A minibinder against a Myxococcales cupin domain protein

This site on a Myxococcales cupin domain protein posed a mixed chemical problem: a binder had to cover small nonpolar side chains and threonines while accommodating the charged residues and histidines around them.

Target sequence: MNEPLEITPETFHGWQLDPIIDELLASEPTSREGKSARTLAKTPALTVVLTVLRQGQQLHEHRAPAPALVVPLRGEVVFEHDNESATVGVDGRQVLAMGQGQTHRVEARTDSAFLLVLGPRQ

Starting binder: QELTPEEEALKRRMLNRFIRAAEAEGGSSGLDPAFQRFYLNYGDDDEDEDADEETVRKVRDVLTDILYEAWLNVDLAALQQ

A model of the two together, with the target as the first chain:
């Protein structure tokens, strides 16, 4: 099991994301539940989570625990908040920002991968 | 945000399940897989919960803040008081 990176002033680290995405998509939790995630980095100021979803999978409505950016890596997902939606897709170079506490739900239009990058809690 | 006594009881049960899951995964080291499963399966309700969907969601929203802090600080003991 890979431990999340603790980012300090001495940290200089590069990830190869495609092998990680392939591993997650082939993993037992993704086969069983259609989704999985891996924490790449975790510090109070900056947290990075890589998430994969199979086409058609949903994340039910829940709230963002910190301010967040959603950066697409593969495919396309739709985020919904109240009566508004945002497409987050790699082909459209579409990135979403969400404020802390916003409720949202997600649906994958394709097999997808994205980074969830979380800032400090407010 | 104030919870009713019934909501507080639900929160305690869900929190205890989370703590047990993290302990099974290795204590504070188990916080990461436990939190990831909690967050990704948000709304995939536990079939043994009797509360309605809106009540469960309210309690899970409160727990998200608590569990996220414990996850960030790698501090399972903070959840046990």
């Amino acid at each position: 099991m890979n431990e999340p990176l603790e980012i300090t002033p001495e940290t200089f680290h590069g990830w190869q994301l495609d092998p990680i995405i392939d591993e997650l998509l082939a993993s037992e939790p993704t086969s069983r539940e259609g989704k999985s995630a891996r924490t790449l980095a975790k510090t109070p100021a900056l947290t990075v989570v890589l998430t994969v979803l199979r086409q058609g999978q949903q994340l039910h409505e829940h709230r963002a625990p910190a301010p967040a950016l959603v950066v697409p890596l593969r495919g396309e997902v739709v985020f919904e908040h109240d009566n508004e939606s945002a497409t987050v897709g790699v082909d459209g170079r579409q990135v979403l920002a969400m404020g802390q506490g916003q409720t949202h739900r997600v649906e994958a239009r394709t097999d997808s991968a994205f980074l969830l990058v979380l800032g400090p809690r407010q | 945000q104030e919870l009713t006594p019934e909501e507080e009881a639900l929160k305690r049960r869900m929190l205890n399940r989370f703590i047990r899951a993290a302990e099974a995964e290795g204590g504070s080291s188990g916080l990461d897989p436990a939190f990831q499963r909690f967050y990704l399966n948000y709304g995939d309700d536990d079939e043994d919960e009797d509360a309605d969907e809106e009540t469960v969601r309210k309690v899970r929203d409160v727990l998200t803040d608590i569990l996220y802090e414990a996850w960030l600080n790698v501090d399972l003991a903070a959840l046990q008081q």

None of these binders was made or assayed, and all structures and binding effects were computed. Each variant was built on the template, the best design up to that point. Residues belong to the binder unless assigned to the target.

1. Arg37 to Asp changed a residue with no lasting contact, while Tyr68 to Trp enlarged a helix 3 ring lying against target Pro65, Ala66, Leu118 and Arg121. Computed binding went down. No reliable complex emerged, so crowding by the indole and the charge reversal both remained possible causes.

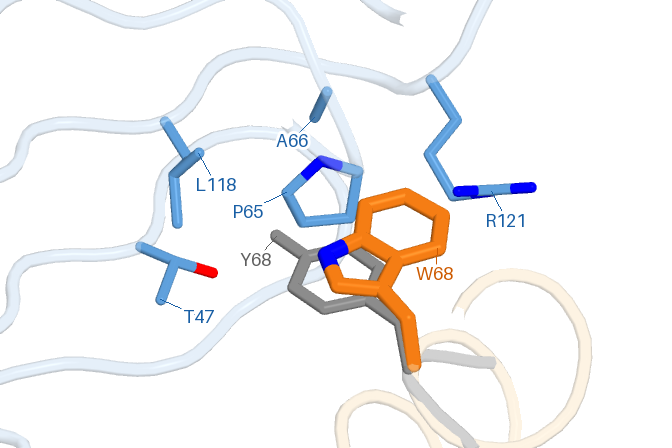
Tyr68 to Trp, overlaid on the template's pose near target Pro65 and Arg121, with the old side chain gray, the new orange and target residues blue. The close-ups each come from a single predicted structure, whose polar contacts are dashed; only those that persist from model to model count as bonds in the text.

2. Tyr39 to Thr, in helix 2, removed a ring that hydrogen-bonded to target His62 and covered target Pro65; Tyr42 to Gln removed a loop ring touching target Glu61 and His62. Predicted binding was reduced. The binder's placement became uncertain, perhaps through loss of aromatic surface.

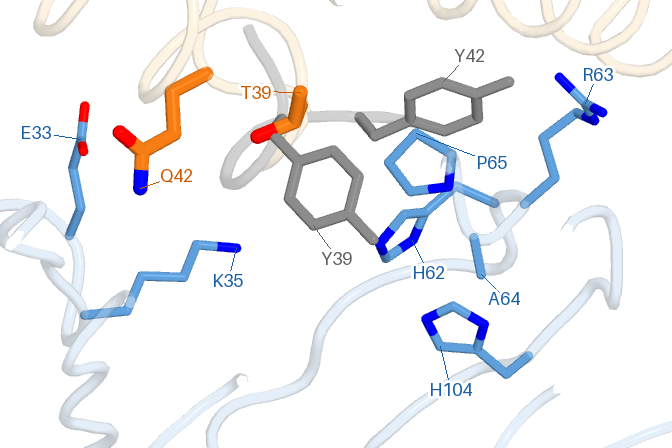
Tyr39 to Thr and Tyr42 to Gln, overlaid near target His62 and Pro65.

3. Leu40 to Ile altered a side chain nestled against target Ser36, Ala37 and Leu59, and Gly43 to Val enlarged a loop residue grazing target His60. Computed binding fell. There was no dependable pose, though beta branching may have suited neither helix nor loop.

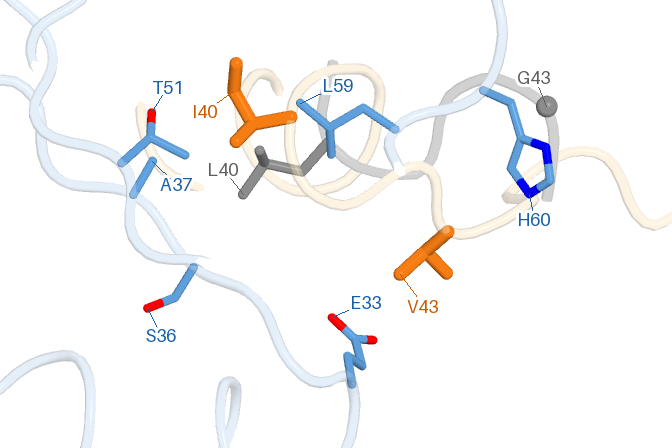
Leu40 to Ile and Gly43 to Val, overlaid near target Ala37, Leu59 and His60.

4. Arg37 to His, at a position without a steady partner, accompanied Tyr68 to Trp beside target Pro65 and Arg121. Predicted binding was reduced. The complex was again uncertain, and the tryptophan shared with variant 1 became the likelier culprit.

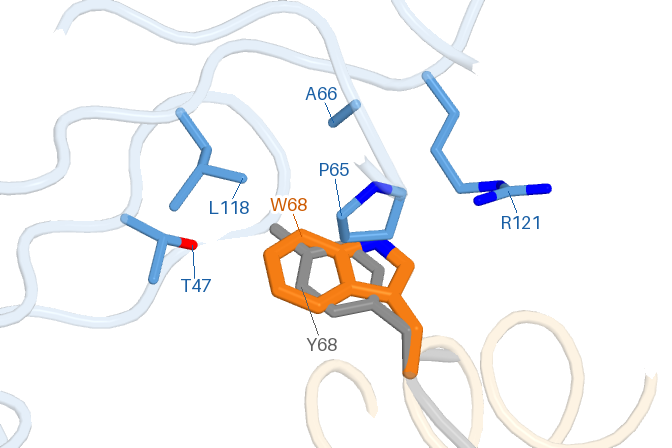
Tyr68 to Trp near target Pro65, Leu118 and Arg121.

5. Asn41 to His replaced a helix 2 residue brushing target Glu33 and Lys35; Leu72 to Gln replaced a helix 3 residue loosely near target Lys42 and Thr47. Computed binding went up, and this became the template. His41 packed against both its neighbors and hydrogen-bonded to target Glu33, while Gln72 leaned on target Lys42 and bonded to target Thr47. Turning glancing contacts into polar pairings probably helped.

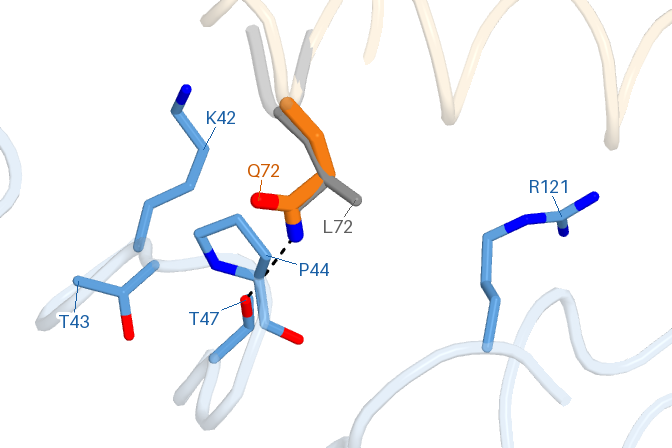
Leu72 to Gln near target Lys42 and Thr47.

6. Asp44 to Glu lengthened a loop residue salt-bridged to target Lys35, and Tyr68 to His shrank the ring over target Pro65. Predicted binding declined. The bridge survived, but His68 no longer reached target Ala66 or Leu118, and Glu69 lost its bridge to target Arg121, suggesting a looser helix 3.

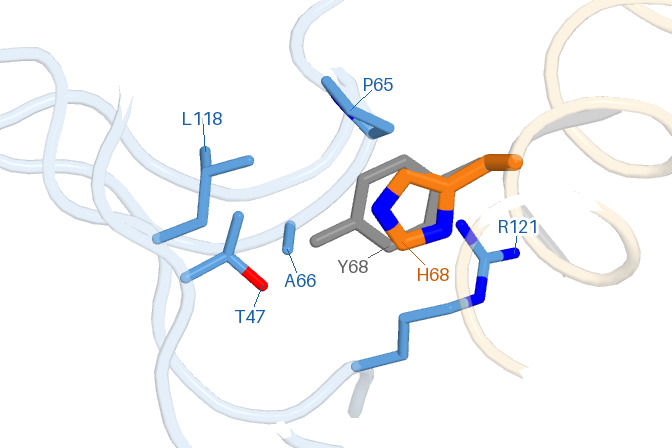
Tyr68 to His near target Pro65, Ala66 and Leu118.

7. Asp61 to Phe changed a helix 3 residue against target Arg63; Trp71 to Tyr, a ring on target Thr39, Lys42 and Thr47; and Val74 to Asn, a loop residue skimming that lysine. Predicted binding was improved, and all three were carried forward. Phe61 spread across target Glu61, His62, Arg63 and Thr103, while Tyr71 and Asn74 hydrogen-bonded to target Thr39 and Lys42, respectively. Asp32 also gained a salt bridge to that lysine. Broader packing and new polar bonds could both have contributed.

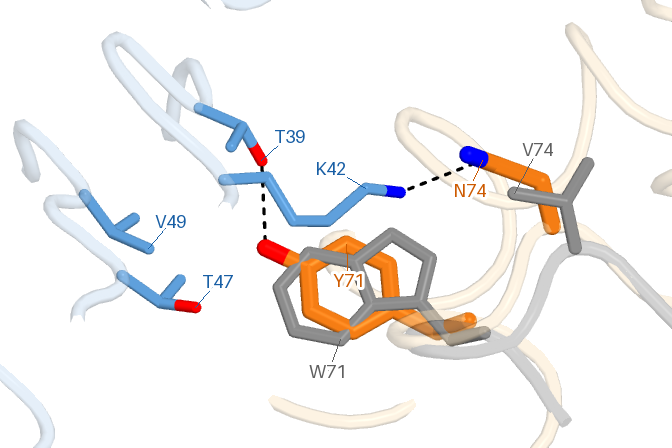
Trp71 to Tyr and Val74 to Asn near target Thr39 and Lys42.

8. Tyr68 to Val took the ring off target Pro65 and Arg121, and Asn74 to Ala removed the amide bonded to target Lys42. Computed binding dropped sharply. No trustworthy pose remained; presumably the short side chains could not span those gaps.

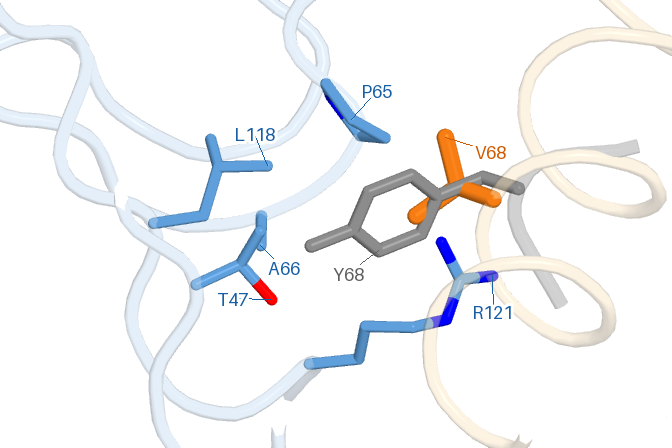
Tyr68 to Val near target Pro65 and Arg121.

9. Tyr42 to Val replaced a ring on target Glu61, while Glu47 to Asp shortened a loop residue with no persistent contact. Predicted binding was essentially unchanged, and the template stayed. Val42 settled against target Glu33 and Lys35 while Asp47 stayed free, so a ring at 42 seemed dispensable.

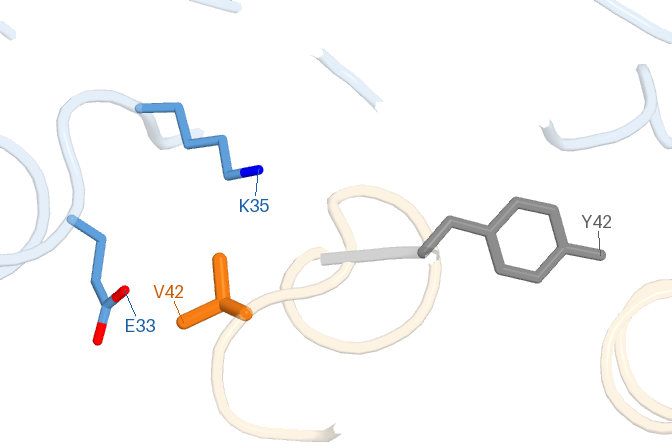
Tyr42 to Val, overlaid near target Glu33 and Lys35.

10. Gln36 to Asp changed a helix 2 residue contacting target Ala37, Thr39 and Val49. With it came Tyr42 to Met, beside target Glu61, and Asp65 to His, replacing a helix 3 acid that bridged target Arg63 and Arg121. Computed binding went down. Asp36 still bonded to target Thr39 but missed target Val49, Met42 touched target His62, and His65 made only a hydrogen bond to target Arg121. The lost salt bridges were a plausible cause.

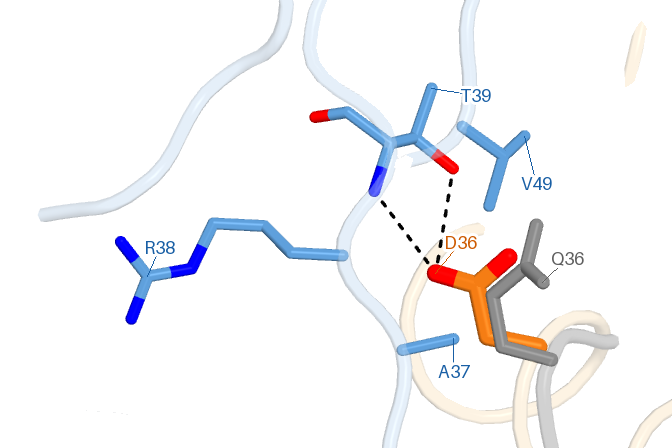
Gln36 to Asp near target Ala37, Thr39 and Val49.

11. Leu40 to Phe enlarged the residue seated on target Lys35, Ser36, Ala37 and Leu59; Tyr71 to His shortened the one reaching target Thr39 and Thr47. Predicted binding was greatly reduced. Phe40 gained target Thr51 but left target Lys35 and Ser36, and His71 retained only target Lys42. Both probably fitted the target's strands less well.

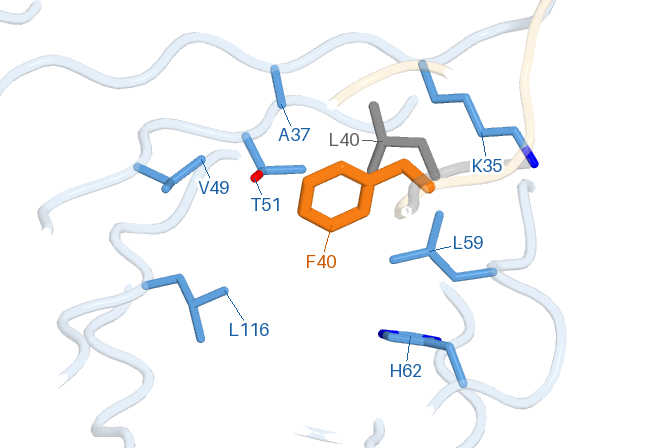
Leu40 to Phe near target Ala37, Thr51 and Leu59.

12. Tyr42 to Leu and Tyr71 to Ile replaced rings touching target Glu61 and target Thr39, Lys42 and Thr47, respectively. The result was lower computed binding. Leu42 met target His62, while Ile71, like His71, lost both threonines, suggesting that tyrosine's reach and hydroxyl mattered there.

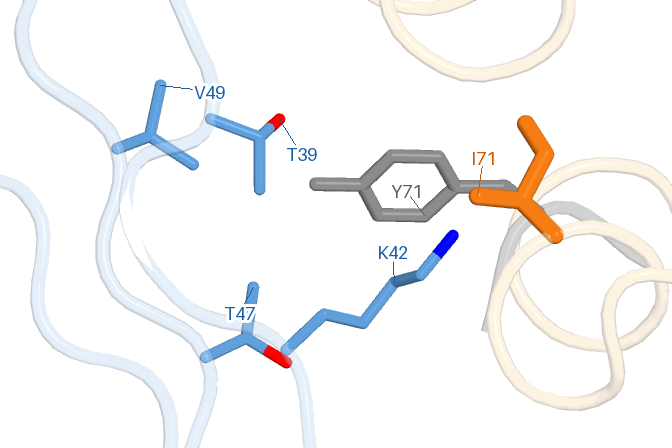
Tyr71 to Ile near target Thr39, Lys42 and Thr47.

13. Ser29 to Ala, at a position without steady contacts, joined Gln36 to Asn, beside target Ala37, Thr39 and Val49, and Gln72 to Leu, removing the amide bonded to target Thr47. Predicted binding held about level, and the template was retained. Asn36 kept its hydrogen bond to target Thr39 but lost target Val49, and Leu72 made only faint contacts. Neither lost interaction appeared essential.

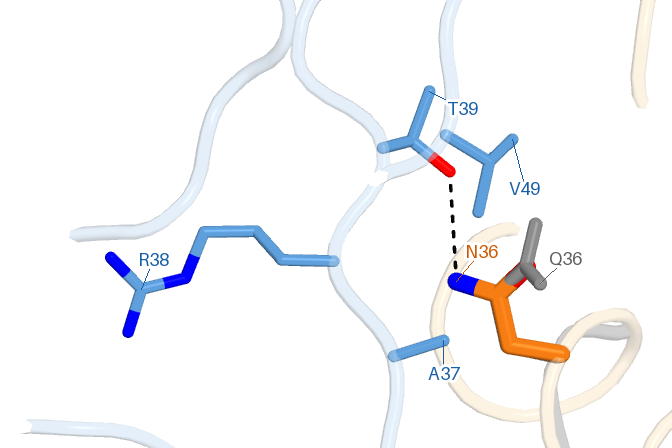
Gln36 to Asn near target Ala37, Thr39 and Val49.

14. Tyr39 to His put a smaller ring at target His62 and Pro65, and Tyr42 to Gln replaced the ring on target Glu61. Computed binding fell steeply. The binder shifted, His39 held no stable contact, Gln42 only brushed target Glu33, and Arg37 and His41 lost their bonds to that glutamate. Tyr39 may have anchored helix 2, although Gln42 was also present in variant 2.

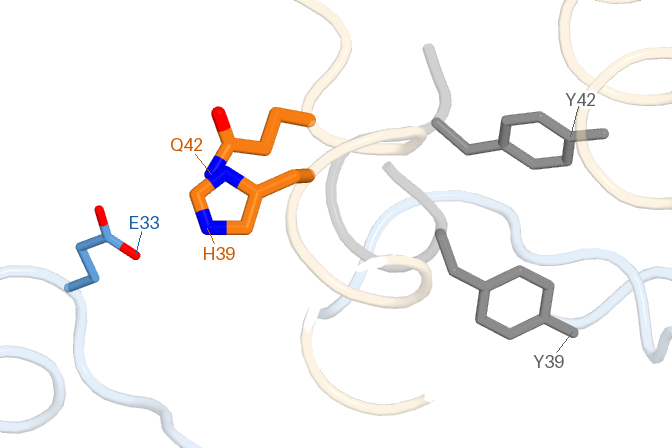
Tyr39 to His and Tyr42 to Gln, overlaid near target Glu33.

15. Tyr39 to Gly deleted the side chain on target His62 and Pro65, while Phe61 to Glu put an acid where a ring had covered target Glu61 through Arg63 and Thr103. Predicted binding was much reduced. The binder could not be placed reliably; lost packing, a less stable helix and charge repulsion were all possible reasons.

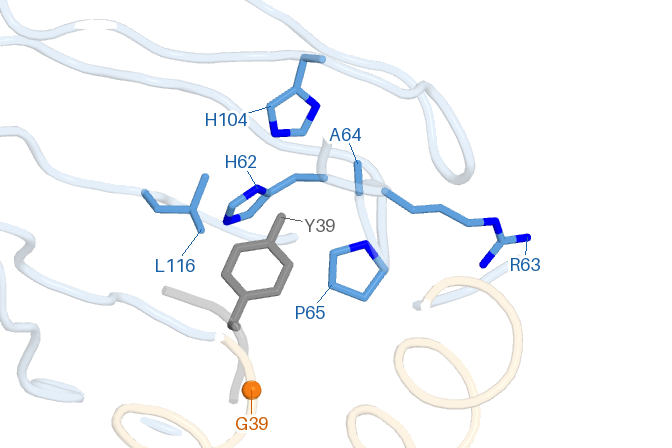
Tyr39 to Gly, overlaid near target His62 and Pro65.

16. Pro33 to Glu and Phe38 to Trp changed helix 2 residues that made no sustained contact with the target. Computed binding rose, making this the template. Neither new residue engaged the target, but His41 and Asp44 now met target His60 and Tyr42 bonded to the backbone of target Arg63, while Leu40 and Asp44 lost polar links to target Lys35. The effect seemed indirect, and the contacts did not establish its cause.

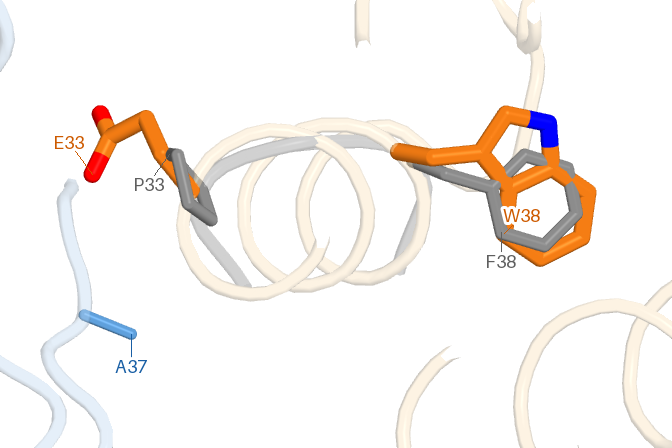
Pro33 to Glu and Phe38 to Trp, shown with target Ala37.

17. Phe61 to Tyr added a hydroxyl to the ring on target Glu61, Arg63 and Thr103; Gln72 to Tyr replaced the amide bonded to target Thr47. Predicted binding went down markedly. Tyr61 lost target Glu61, Tyr72 moved to target Thr43 and Pro44, and several contacts with target His60 disappeared. The added bulk may have disturbed the binder's seating.

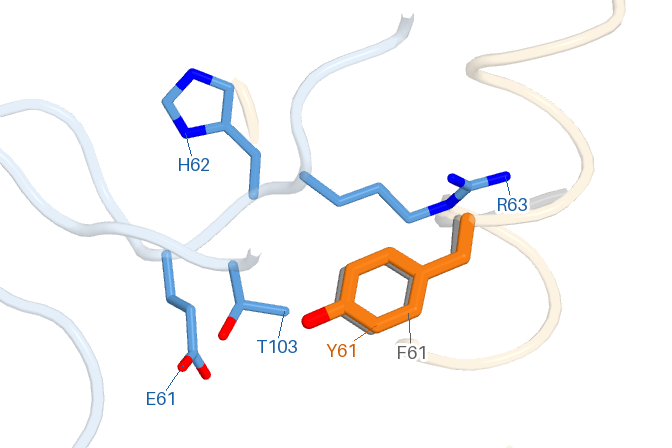
Phe61 to Tyr near target Glu61, Arg63 and Thr103.

18. Arg37 to Lys changed a residue by then salt-bridged to target Glu33 and close to target Arg32; Asp65 to Lys reversed the charge facing target Arg63 and Arg121. A large drop in computed binding followed. Lys37 found no steady partner, and Lys65 lay against target Arg121, probably trading attraction for repulsion.

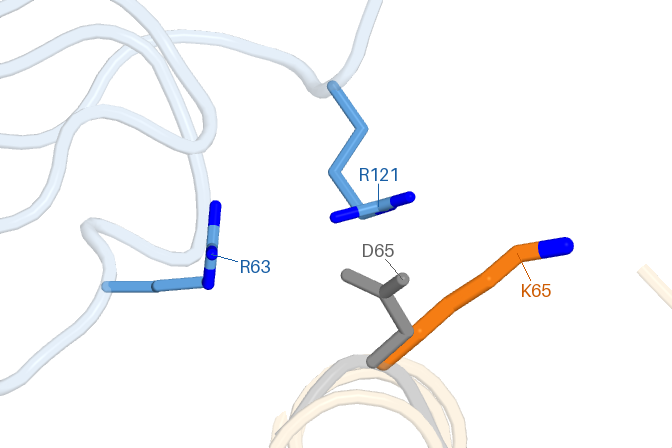
Asp65 to Lys near target Arg63 and Arg121.

Variant 16 was the best overall, with a confidently modelled interface and predicted binding far above the start. It carried Pro33 to Glu, Phe38 to Trp, Asn41 to His, Asp61 to Phe, Trp71 to Tyr, Leu72 to Gln and Val74 to Asn.

Final binder: QELTPEEEALKRRMLNRFIRAAEAEGGSSGLDEAFQRWYLHYGDDDEDEDADEETVRKVRFVLTDILYEAYQNNDLAALQQ

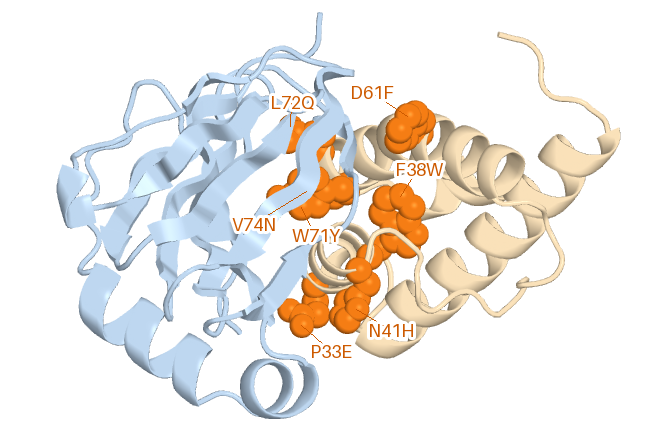
The final complex, with the target pale blue, the binder pale orange and side chains differing from the start as orange spheres.

The predictions favored tyrosines at 39 and 68 around target Pro65, leucine at 40 against target Ala37 and Leu59, phenylalanine at 61 over target Arg63 and Thr103, and an acid at 65 between target Arg63 and Arg121. Around these, they favored hydrogen-bonding side chains: His41 for target Glu33, Tyr71 for target Thr39 and Asn74 for target Lys42, with Glu33 and Trp38 of the binder as possible indirect support. Positions 36, 42 and 72 tolerated some change. Because substitutions came in groups, each preference remained an inference, but the predictions argued against shrinking the tyrosines at 39, 68 or 71, placing tryptophan at 68, reshaping Leu40, combining tyrosines at 61 and 72, or putting a positive charge at 65.